# Binder design notes: DASH complex subunit DAD4 from Candida

Target sequence: MPSSIITSEDQESQEQQQILLELSMILSTVQQINSNLVKLIEVSKDPNNTQTIRANINTLNDLMDKLR

Starting binder design: SELEEILEEIRKLLKKILRILKRVLKLRKKVVDILEEILEIDDDDEDAMEAIQEKIEEIEEELEDNDKGLKKAEPLLKKIMRAAKKAKAKDDDD

Predicted structure:
């Protein structure tokens, strides 16, 4: 086999690994957003938790920025 | 080929995750809307309070469904990573 074919396989393997790392980050971020929404719903049941609501909204905004 | 099989599994998993992401983004809007309704509603309006509680229960069910789907996606990703690692190790040995 020509060495250029082996080089192409190495480049494809590196691209594969990069794609899998990005997919892992997307999955983790979606999990964190879903969890943050659960927390927002729980704190909404106690209307005196304004500071906690604001902190969770800020966390949600940070998570949304990771998806961009 | 083995590479094509790995890419197809990646595509399938990506589609599942993006579908869940779409649902999560819709839920984000619903949660924000409910928080705003809670702040504007009179405590003594029992019908409005009941309607909000029903919306919360629906959102909680959707959030649980999303969590289950995300928990299923996690081992699928790990399986693909192991398959990609095995394919890489085979290449290095040859």
């Amino acid at each position: 086999m020509p060495s250029s074919i082996i080089t192409s396989e190495d480049q494809e393997s590196q691209e594969q690994q990069q794609i899998l790392l990005e997919l892992s980050m997307i999955l983790s971020t979606v999990q964190q957003i879903n969890s943050n929404l659960v927390k927002l719903i729980e704190v909404s049941k106690d209307p005196n938790n304004t500071q906690t609501i604001r902190a969770n909204i800020n966390t949600l905004n940070d998570l949304m920025d990771k998806l961009r | 080929s083995e590479l094509e099989e790995i890419l197809e599994e990646i595509r399938k998993l990506l589609k599942k995750i993006l579908r869940i992401l779409k649902r999560v983004l819709k839920l984000r809007k619903k949660v924000v809307d409910i928080l705003e309704e809670i702040l504007e509603i009179d405590d003594d309006d029992e019908d409005a309070m009941e309607a909000i509680q029903e919306k919360i229960e629906e959102i909680e069910e959707e959030l649980e469904d999303n969590d289950k789907g995300l928990k299923k996606a996690e081992p699928l990703l790990k399986k693909i990573m192991r398959a990609a690692k095995k394919a890489k190790a085979k290449d290095d040995d040859d």

The structures and the effects on binding described here are all computed from models, and none has been tested in an experiment.

## Binder helix 2 beside target L27 and V30

The first variant is I17V/E60K/L70R/A84L, with one replacement in helix 1 of the binder and three in helix 2. It is predicted to weaken binding strongly, and the model no longer settles on a reliable interface. In the starting design, the binder's I17 sits against the target's L23 and L27, while L70 rests on L27, V30 and Q31. E60 packs on I41 and forms a salt bridge with K45, and A84 has only light contact with the target. E60K puts a positive charge where the partner is also positive, and L70R brings a charge to a largely greasy spot. Either could plausibly hurt, but the four changes cannot be separated. The starting design remains the best design so far; a variant's replacements are carried forward only if it is predicted to improve on the best.

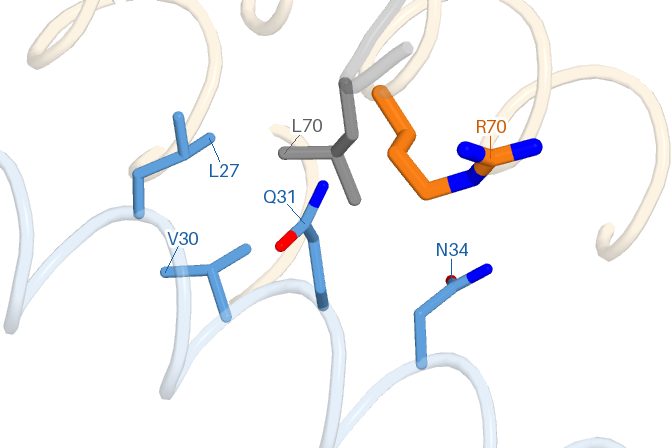
L70R on the binder, laid onto the earlier design's pose, with target residues L27, V30, Q31 and N34; the old side chain is gray, the new one orange and the target blue. Here and below, any dashes link polar atoms that lie close in one sampled model; only those that persist from model to model count as bonds in the text.

The next variant, I10F/L13M/L27V/R28K, changes four positions along helix 1. It is predicted to weaken binding, though the binder still docks. F10 reaches more of the target than I10 did, touching I19 and L23 as well as L20. M13, however, keeps only a light contact with L23, where L13 packed firmly. K28 holds on to L37 and L60 but loses M64, and V27 touches L37 as lightly as L27 did. Away from the replacements, the binder's L14 loses L23. The weaker hold on L23 and M64 may outweigh what F10 gains, but no single replacement can be blamed. None is kept.

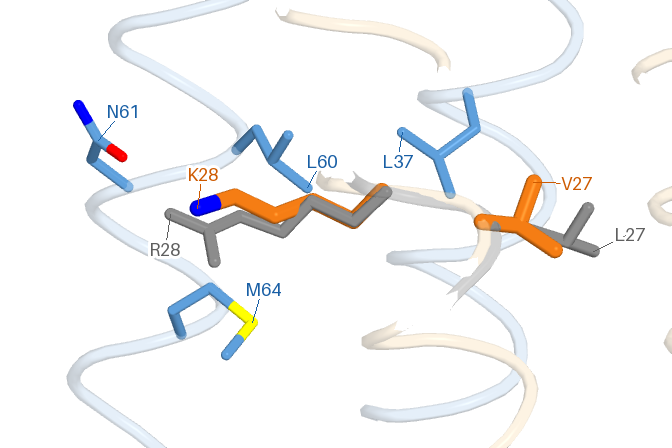
R28K and L27V on the binder, with target residues L37, L60, N61 and M64.

L27N/L70Q puts a polar amide in place of a leucine on each binder helix. This variant is predicted to weaken binding strongly, and no dependable pose emerges. L27 has only slight contact with the target's L37, whereas L70 packs on L27, V30 and Q31. Glutamine is uncharged, so charge cannot be the issue here; its polarity may still suit the greasy L27 and V30 poorly. L27N could contribute too. The starting design stays in place.

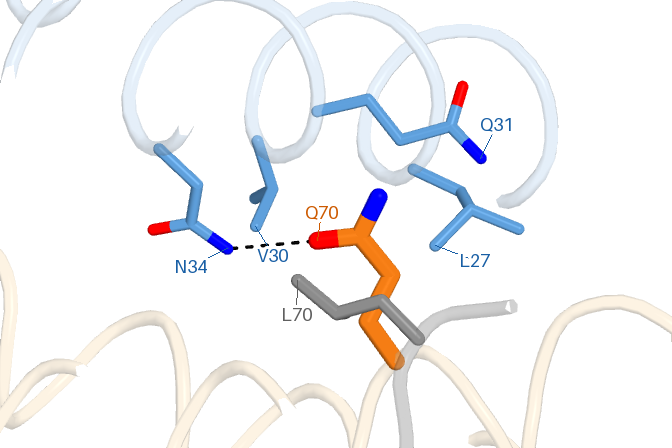
L70Q on the binder, with target residues L27, V30, Q31 and N34.

## Binder helix 2 beside target N34 and V38

V31A/I38Y/L63H/L70R spans both helices. It is predicted to weaken binding strongly, again without a trustworthy interface. In the best design so far, V31 packs on the target's L37, L40 and I41, and I38 on S44. L63 packs on L37 and V38 while its backbone hydrogen-bonds to N34. V31A trims a greasy side chain, and L63H and L70R bring polarity or charge to greasy surroundings. Any of these could matter, and the variant does not say which. All four are dropped.

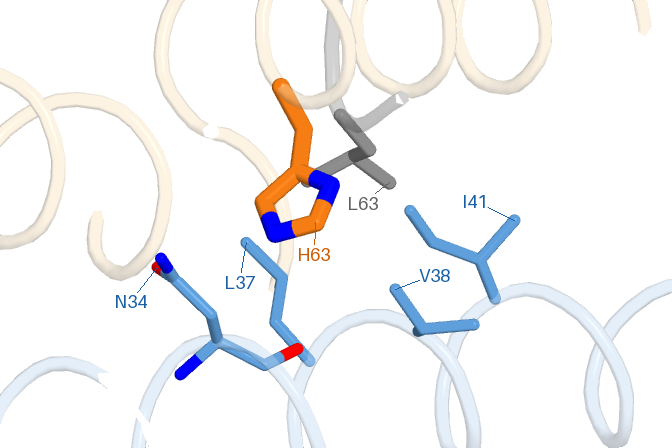
L63H on the binder, with target residues N34, L37, V38 and I41.

L63A/D67K/I80L/K90I makes all its replacements in helix 2. It is predicted to weaken binding. A63 has only light contact with N34, V38 and I41, in place of the packing and backbone hydrogen bond of L63. K67 brushes N34 just as D67 did, L80 still packs on L20, and position 90 has no lasting contact either way. Helix 1 shifts too: I10 loses L20, L13 loses L23 and I17 loses L27, while L21, V24 and L27 gain packing elsewhere. The small alanine probably leaves greasy surface uncovered, although the other three replacements may also play a part. The starting design is still the best.

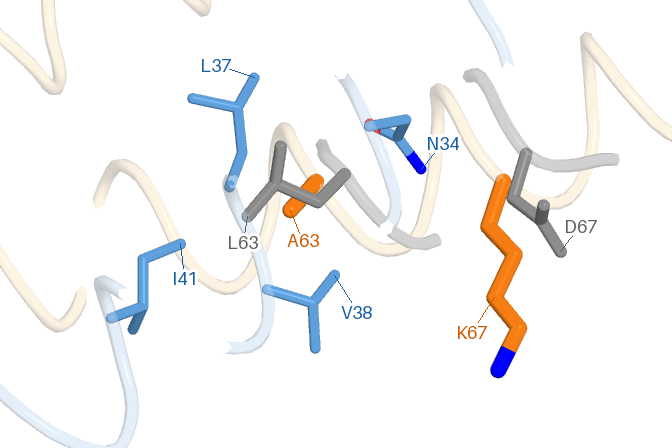
L63A and D67K on the binder, with target residues N34, L37, V38 and I41.

## The binder's ends near target S13 and Q16

In L27R/K88A, one replacement falls in the middle of helix 1 and the other near the end of helix 2. The variant is predicted to weaken binding strongly, and the modelled interface is lost. Both original residues make only light contacts, L27 with the target's L37 and K88 with D10 and S13. Such small contacts do not explain so large a drop. One possibility is that arginine's charge is poorly placed near L37, but K88A is not tested separately. Neither replacement is kept.

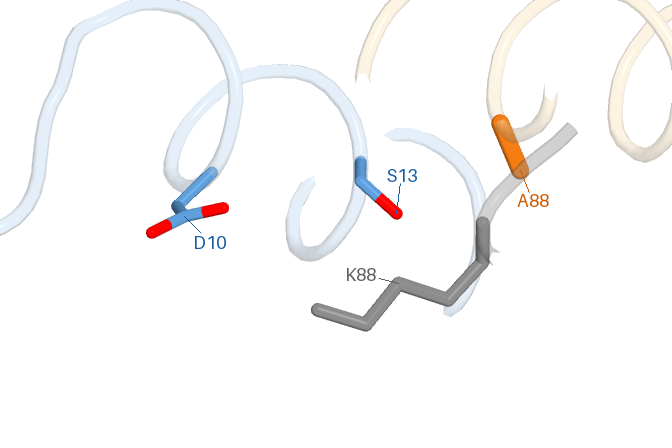
K88A on the binder, with target residues D10 and S13.

I80L/K88E revisits position 88 and exchanges one greasy residue for another at position 80. Predicted binding is about the same as for the best design so far. E88 forms a hydrogen bond with the target's Q17, but L80 now only grazes L20, where I80 packed on it. A73 also loses its contact with L27, and E60 comes close to E42, which carries the same charge. The new hydrogen bond may be offset by these losses. With no predicted gain, the starting design is retained.

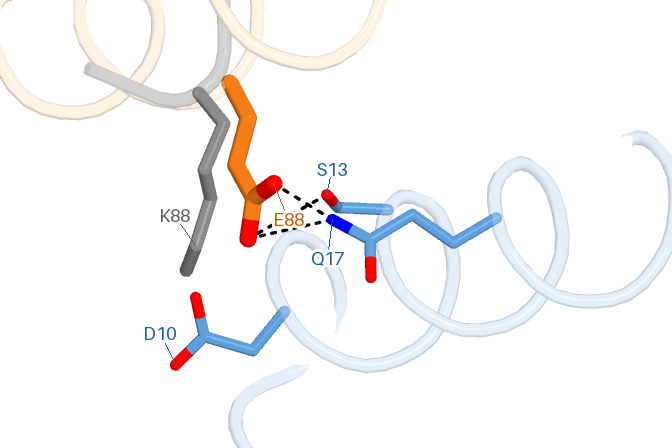
K88E on the binder, with target residues D10, S13 and Q17.

L3W/I6L/L7M/L14Y reshapes the first half of helix 1. It is predicted to leave binding essentially unchanged. W3 and M7 both pack on the target's Q16, which L3 and L7 touched only lightly. L6 loses the slight contact that I6 had there, and Y14 stays against L23 as L14 did. On helix 2, L70 and A73 let go of L27 while L77 picks it up. The larger W3 plausibly covers more of Q16, but the losses near L27 may cancel that benefit. The replacements are set aside.

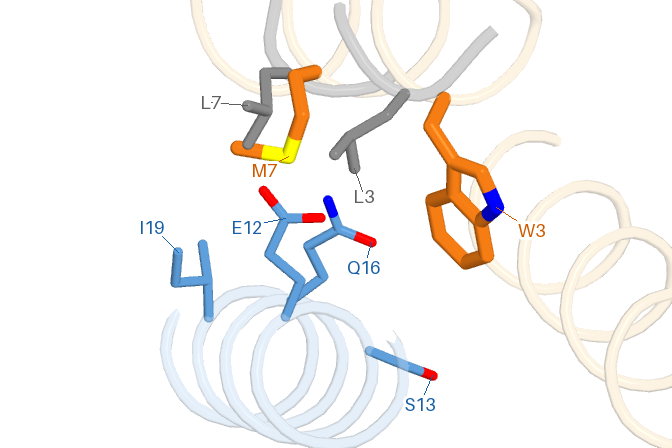
L3W and L7M on the binder, with target residues E12, S13, Q16 and I19.

L3V/L63H combines the start of helix 1 with a histidine on helix 2. It is predicted to weaken binding. V3 touches E12 and Q16 as lightly as L3 did. H63 keeps the backbone hydrogen bond to N34, adds another hydrogen bond to it and still packs on V38, but it no longer packs on L37. Nearby, N66 loses its own hydrogen bond to N34, and E60 loses its packing on I41. A polar ring may simply be a poorer match than leucine for the greasy L37, and the extra hydrogen bond does not make up the difference. The best design so far does not change.

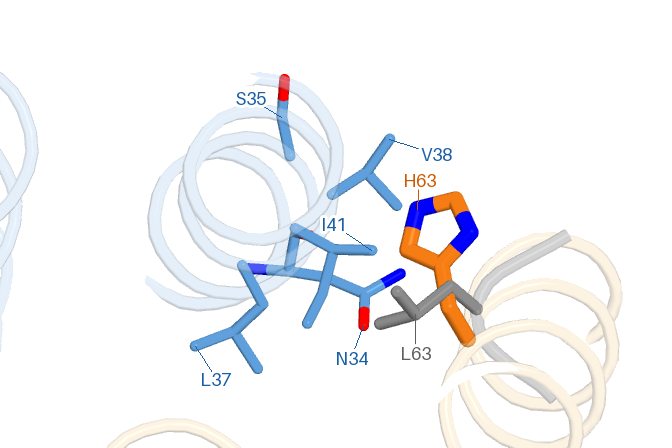
L63H on the binder, with target residues N34, S35, L37, V38 and I41.

## Mid-helix contacts and the target's L40 region

V24A/L27S shrinks two neighboring greasy residues in the middle of helix 1. This variant is predicted to weaken binding strongly, with no pose the model can support. V24 packs on the target's I33 and N34, while L27 only skims L37. Alanine offers less surface to I33, and serine is both smaller and more polar than leucine. Both effects point the same way, so their shares cannot be told apart. The starting design carries on.

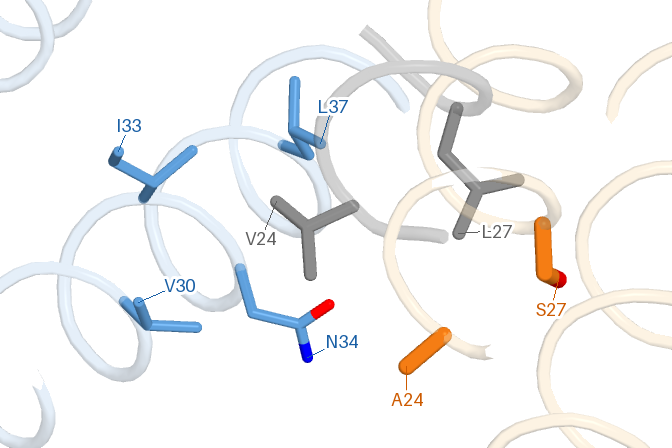
V24A and L27S on the binder, laid onto the earlier design's pose, with target residues V30, I33, N34 and L37.

L3Y/A73W adds an aromatic residue to each helix. The variant is predicted to weaken binding. Y3 packs on E12 and Q16, and its backbone hydrogen-bonds to Q16, which is more than L3 managed. W73 has no lasting contact with the target, whereas A73 packs on L27. L70 loses L27 as well, and L13 loses L23, although E74 gains a contact with L27. Tryptophan is probably too bulky for the place where alanine fits, but the pairing with L3Y leaves some doubt. Both replacements are dropped.

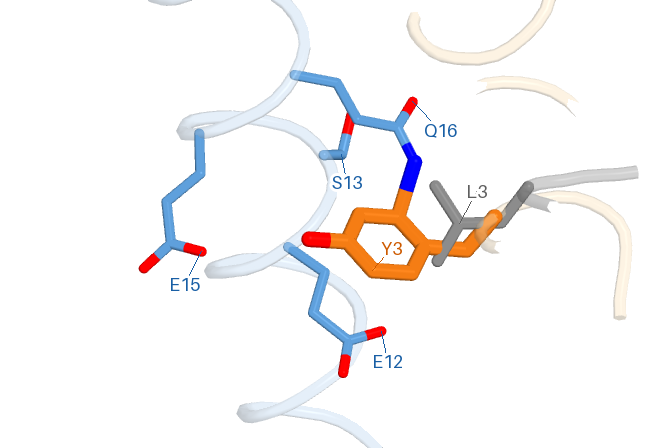
L3Y on the binder, with target residues E12, S13, E15 and Q16.

I10L/L35I swaps greasy residues for others of the same size, both on helix 1. Predicted binding is about equal to that of the best design so far. L10 still packs on the target's L20. I35 keeps L40 and S44 but loses I53, and L13 loses L23. Near the end of helix 2, K88 gains packing on S13 while D92 comes close to the like-charged E9. Matching size and greasiness may be why so little changes overall. The starting design is kept.

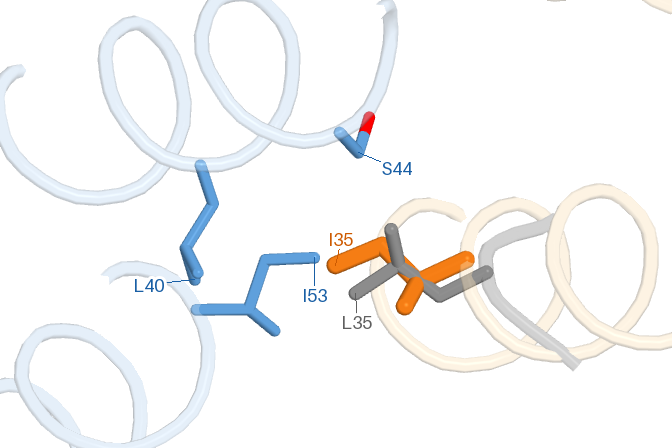
L35I on the binder, with target residues L40, S44 and I53.

L35F/I56V/E60D/L70I makes one replacement in helix 1 and three in helix 2. It is predicted to weaken binding. F35 keeps all three partners of L35, namely L40, S44 and I53, and V56 stays on I41. I70 retains L27, V30 and Q31 and adds N34. The clearest loss is at position 60, where D60 only brushes I41 and no longer has the salt bridge to K45. Aspartate is shorter than glutamate, which may explain the lost contact, though the overall drop need not come from that position alone. None of the four is carried forward.

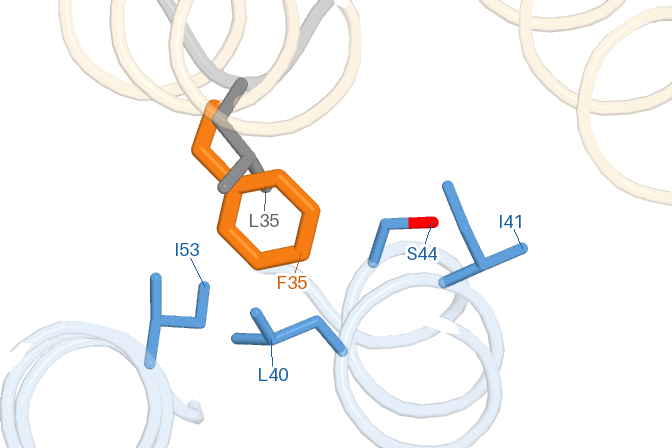
L35F on the binder, with target residues L40, I41, S44 and I53.

L3S/I10Y/L63T/L77W alters both ends of the interface and its center. It is predicted to weaken binding strongly, and the model finds no interface it can stand behind. The original I10 packs on the target's L20, L77 on L23 and S24, and L63 on L37 and V38. L3 contributes only light contacts. Threonine is smaller and more polar than leucine, so L63T may give up greasy contact, but I10Y and L77W are also substantial changes. The starting design is still the one to beat.

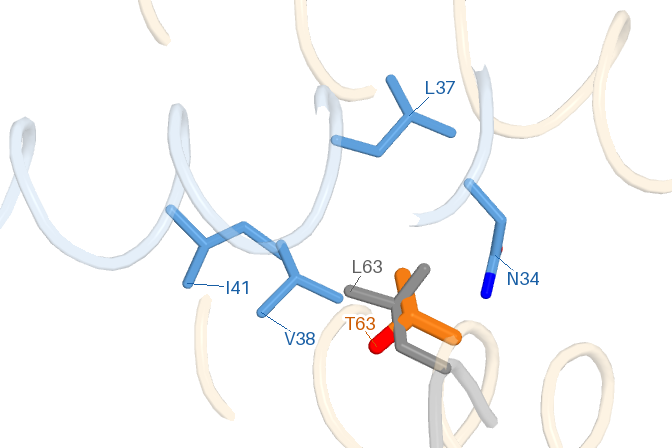
L63T on the binder, with target residues N34, L37, V38 and I41.

## Binder helix 1 beside target L37, I57 and M64

R28L/K29D/Q53E/D67K changes two neighboring residues on helix 1 and two on helix 2. It is predicted to strengthen binding greatly. L28 packs on the target's L37, L63 and M64, where R28 packed on L37, L60 and M64. D29 gains a light contact with M64, E53 has no lasting contact, and K67 still just touches N34. Around them, V31 and V32 now pack on L60, and L25 moves from M64 to L67. An uncharged leucine probably suits these greasy neighbors better than arginine, but the other three replacements come with it and may contribute. All four are kept, and this variant becomes the best design so far.

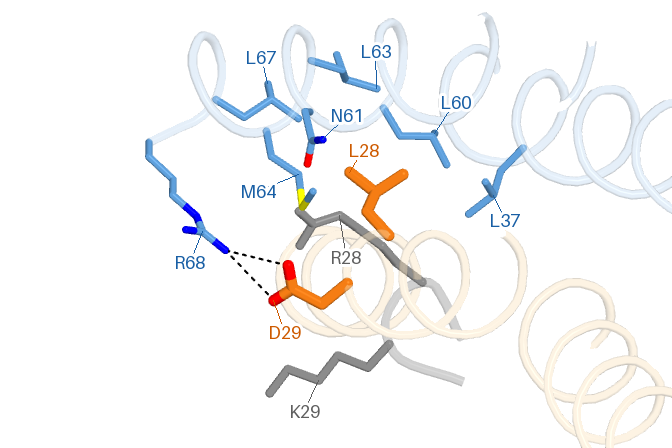
R28L and K29D on the binder, with target residues L37, L60, N61, L63, M64, L67 and R68.

L35F/L70K, built on that new best, pairs an aromatic residue on helix 1 with a charged one on helix 2. It is predicted to weaken binding strongly, and the confident interface disappears. L35 now packs on the target's S44, I53, N56 and I57, while L70 still lies against L27, V30 and Q31. Lysine's charge is a likely poor match for L27 and V30, though L35F may add to the damage. The best design so far keeps both leucines.

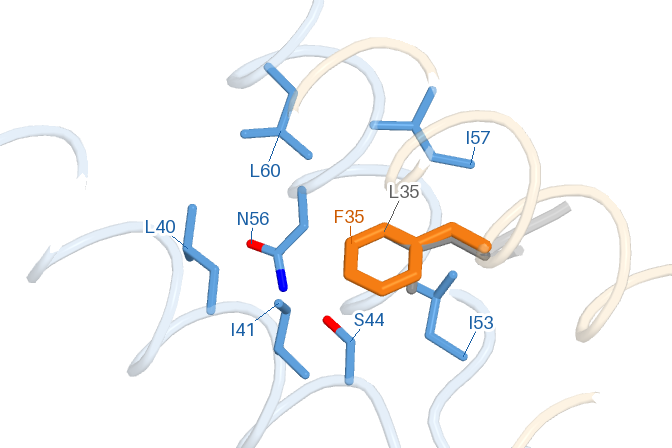
L35F on the binder, with target residues L40, I41, S44, I53, N56, I57 and L60.

I6V/L14F/E36L/L39A places all its replacements on helix 1. It is predicted to weaken binding strongly, even though the binder still docks. V6 touches Q16 as lightly as I6 did, and F14 remains on L23. L36 loses a faint contact with I57. The largest direct change is at position 39, where leucine packs on T50, I53 and R54 and alanine has no lasting contact. Elsewhere, L25 loses L67, L28 loses L63 and V31 loses L60. Alanine's small size fits the loss at position 39, but the contacts do not show how much each replacement costs. All four are rejected.

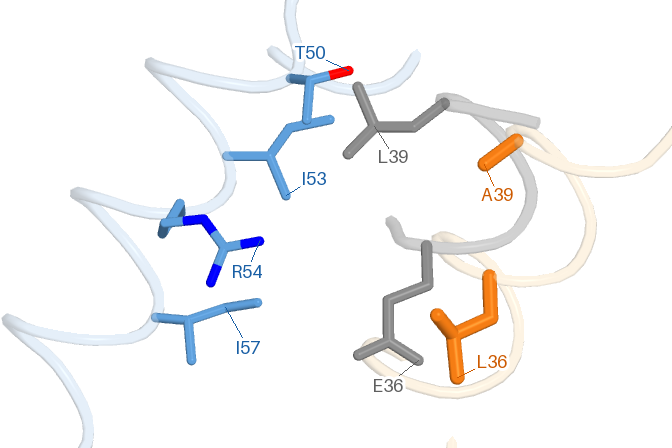
L39A and E36L on the binder, with target residues T50, I53, R54 and I57.

L7N/V31I makes one polar and one greasy replacement, both on helix 1. It is predicted to strengthen binding. N7 forms a hydrogen bond with the target's Q16, where L7 has no lasting contact. I31 stays on L37, I41 and L60, the same partners as V31, and I6 now packs on Q16 as well. The polar asparagine suits the polar Q16, and the slightly larger isoleucine may fill its greasy site better, but the two effects are not separated. Both replacements are carried forward.

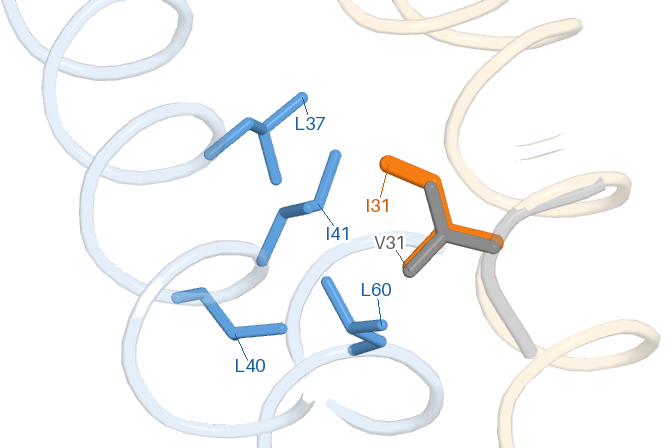
V31I on the binder, with target residues L37, L40, I41 and L60.

This last variant is the best design overall, and it is predicted to bind much more strongly than the starting design. In its modelled interface, D29 also forms a salt bridge with the target's R68.

Final binder design: SELEEINEEIRKLLKKILRILKRVLKLLDKIVDILEEILEIDDDDEDAMEAIEEKIEEIEEELEDNKKGLKKAEPLLKKIMRAAKKAKAKDDDD

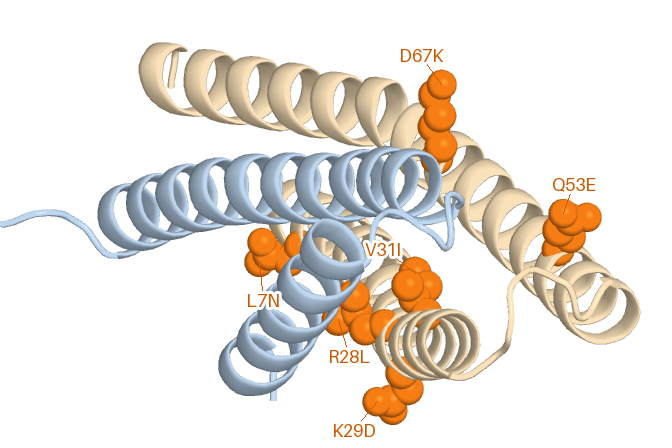
The whole final complex, with the target in pale blue, the binder in pale orange and the side chains that differ from the start as orange spheres.

## What this target wants from a binder

The predictions favor two helices that present mostly greasy side chains to the target. On helix 2, L70 sits against L27 and V30, and every variant that replaces it with arginine, lysine or glutamine is predicted to be much weaker. Even L70I appears only in a weaker variant, though always alongside other changes. L63 is similar: alanine, histidine and threonine all occur in weaker variants, so leucine beside L37 and V38 is the safest choice.

On helix 1, position 28 favors leucine near L37, L63 and M64, while position 31 favors a branched greasy residue, with isoleucine in the best design. Leucine is the better-supported choice at position 39. At position 35, isoleucine appears in a variant with unchanged binding, whereas phenylalanine appears only in weaker ones.

Polar groups are best placed where the target offers a partner. Asparagine at position 7 can meet Q16, glutamate at position 60 can pair with K45, and aspartate at position 29 can pair with R68. What to avoid is charge against the greasy center, a side chain cut down where it packs, and bulk at position 73, where alanine fits. Most of these lessons come from replacements made together, so testing them singly would be the natural next step.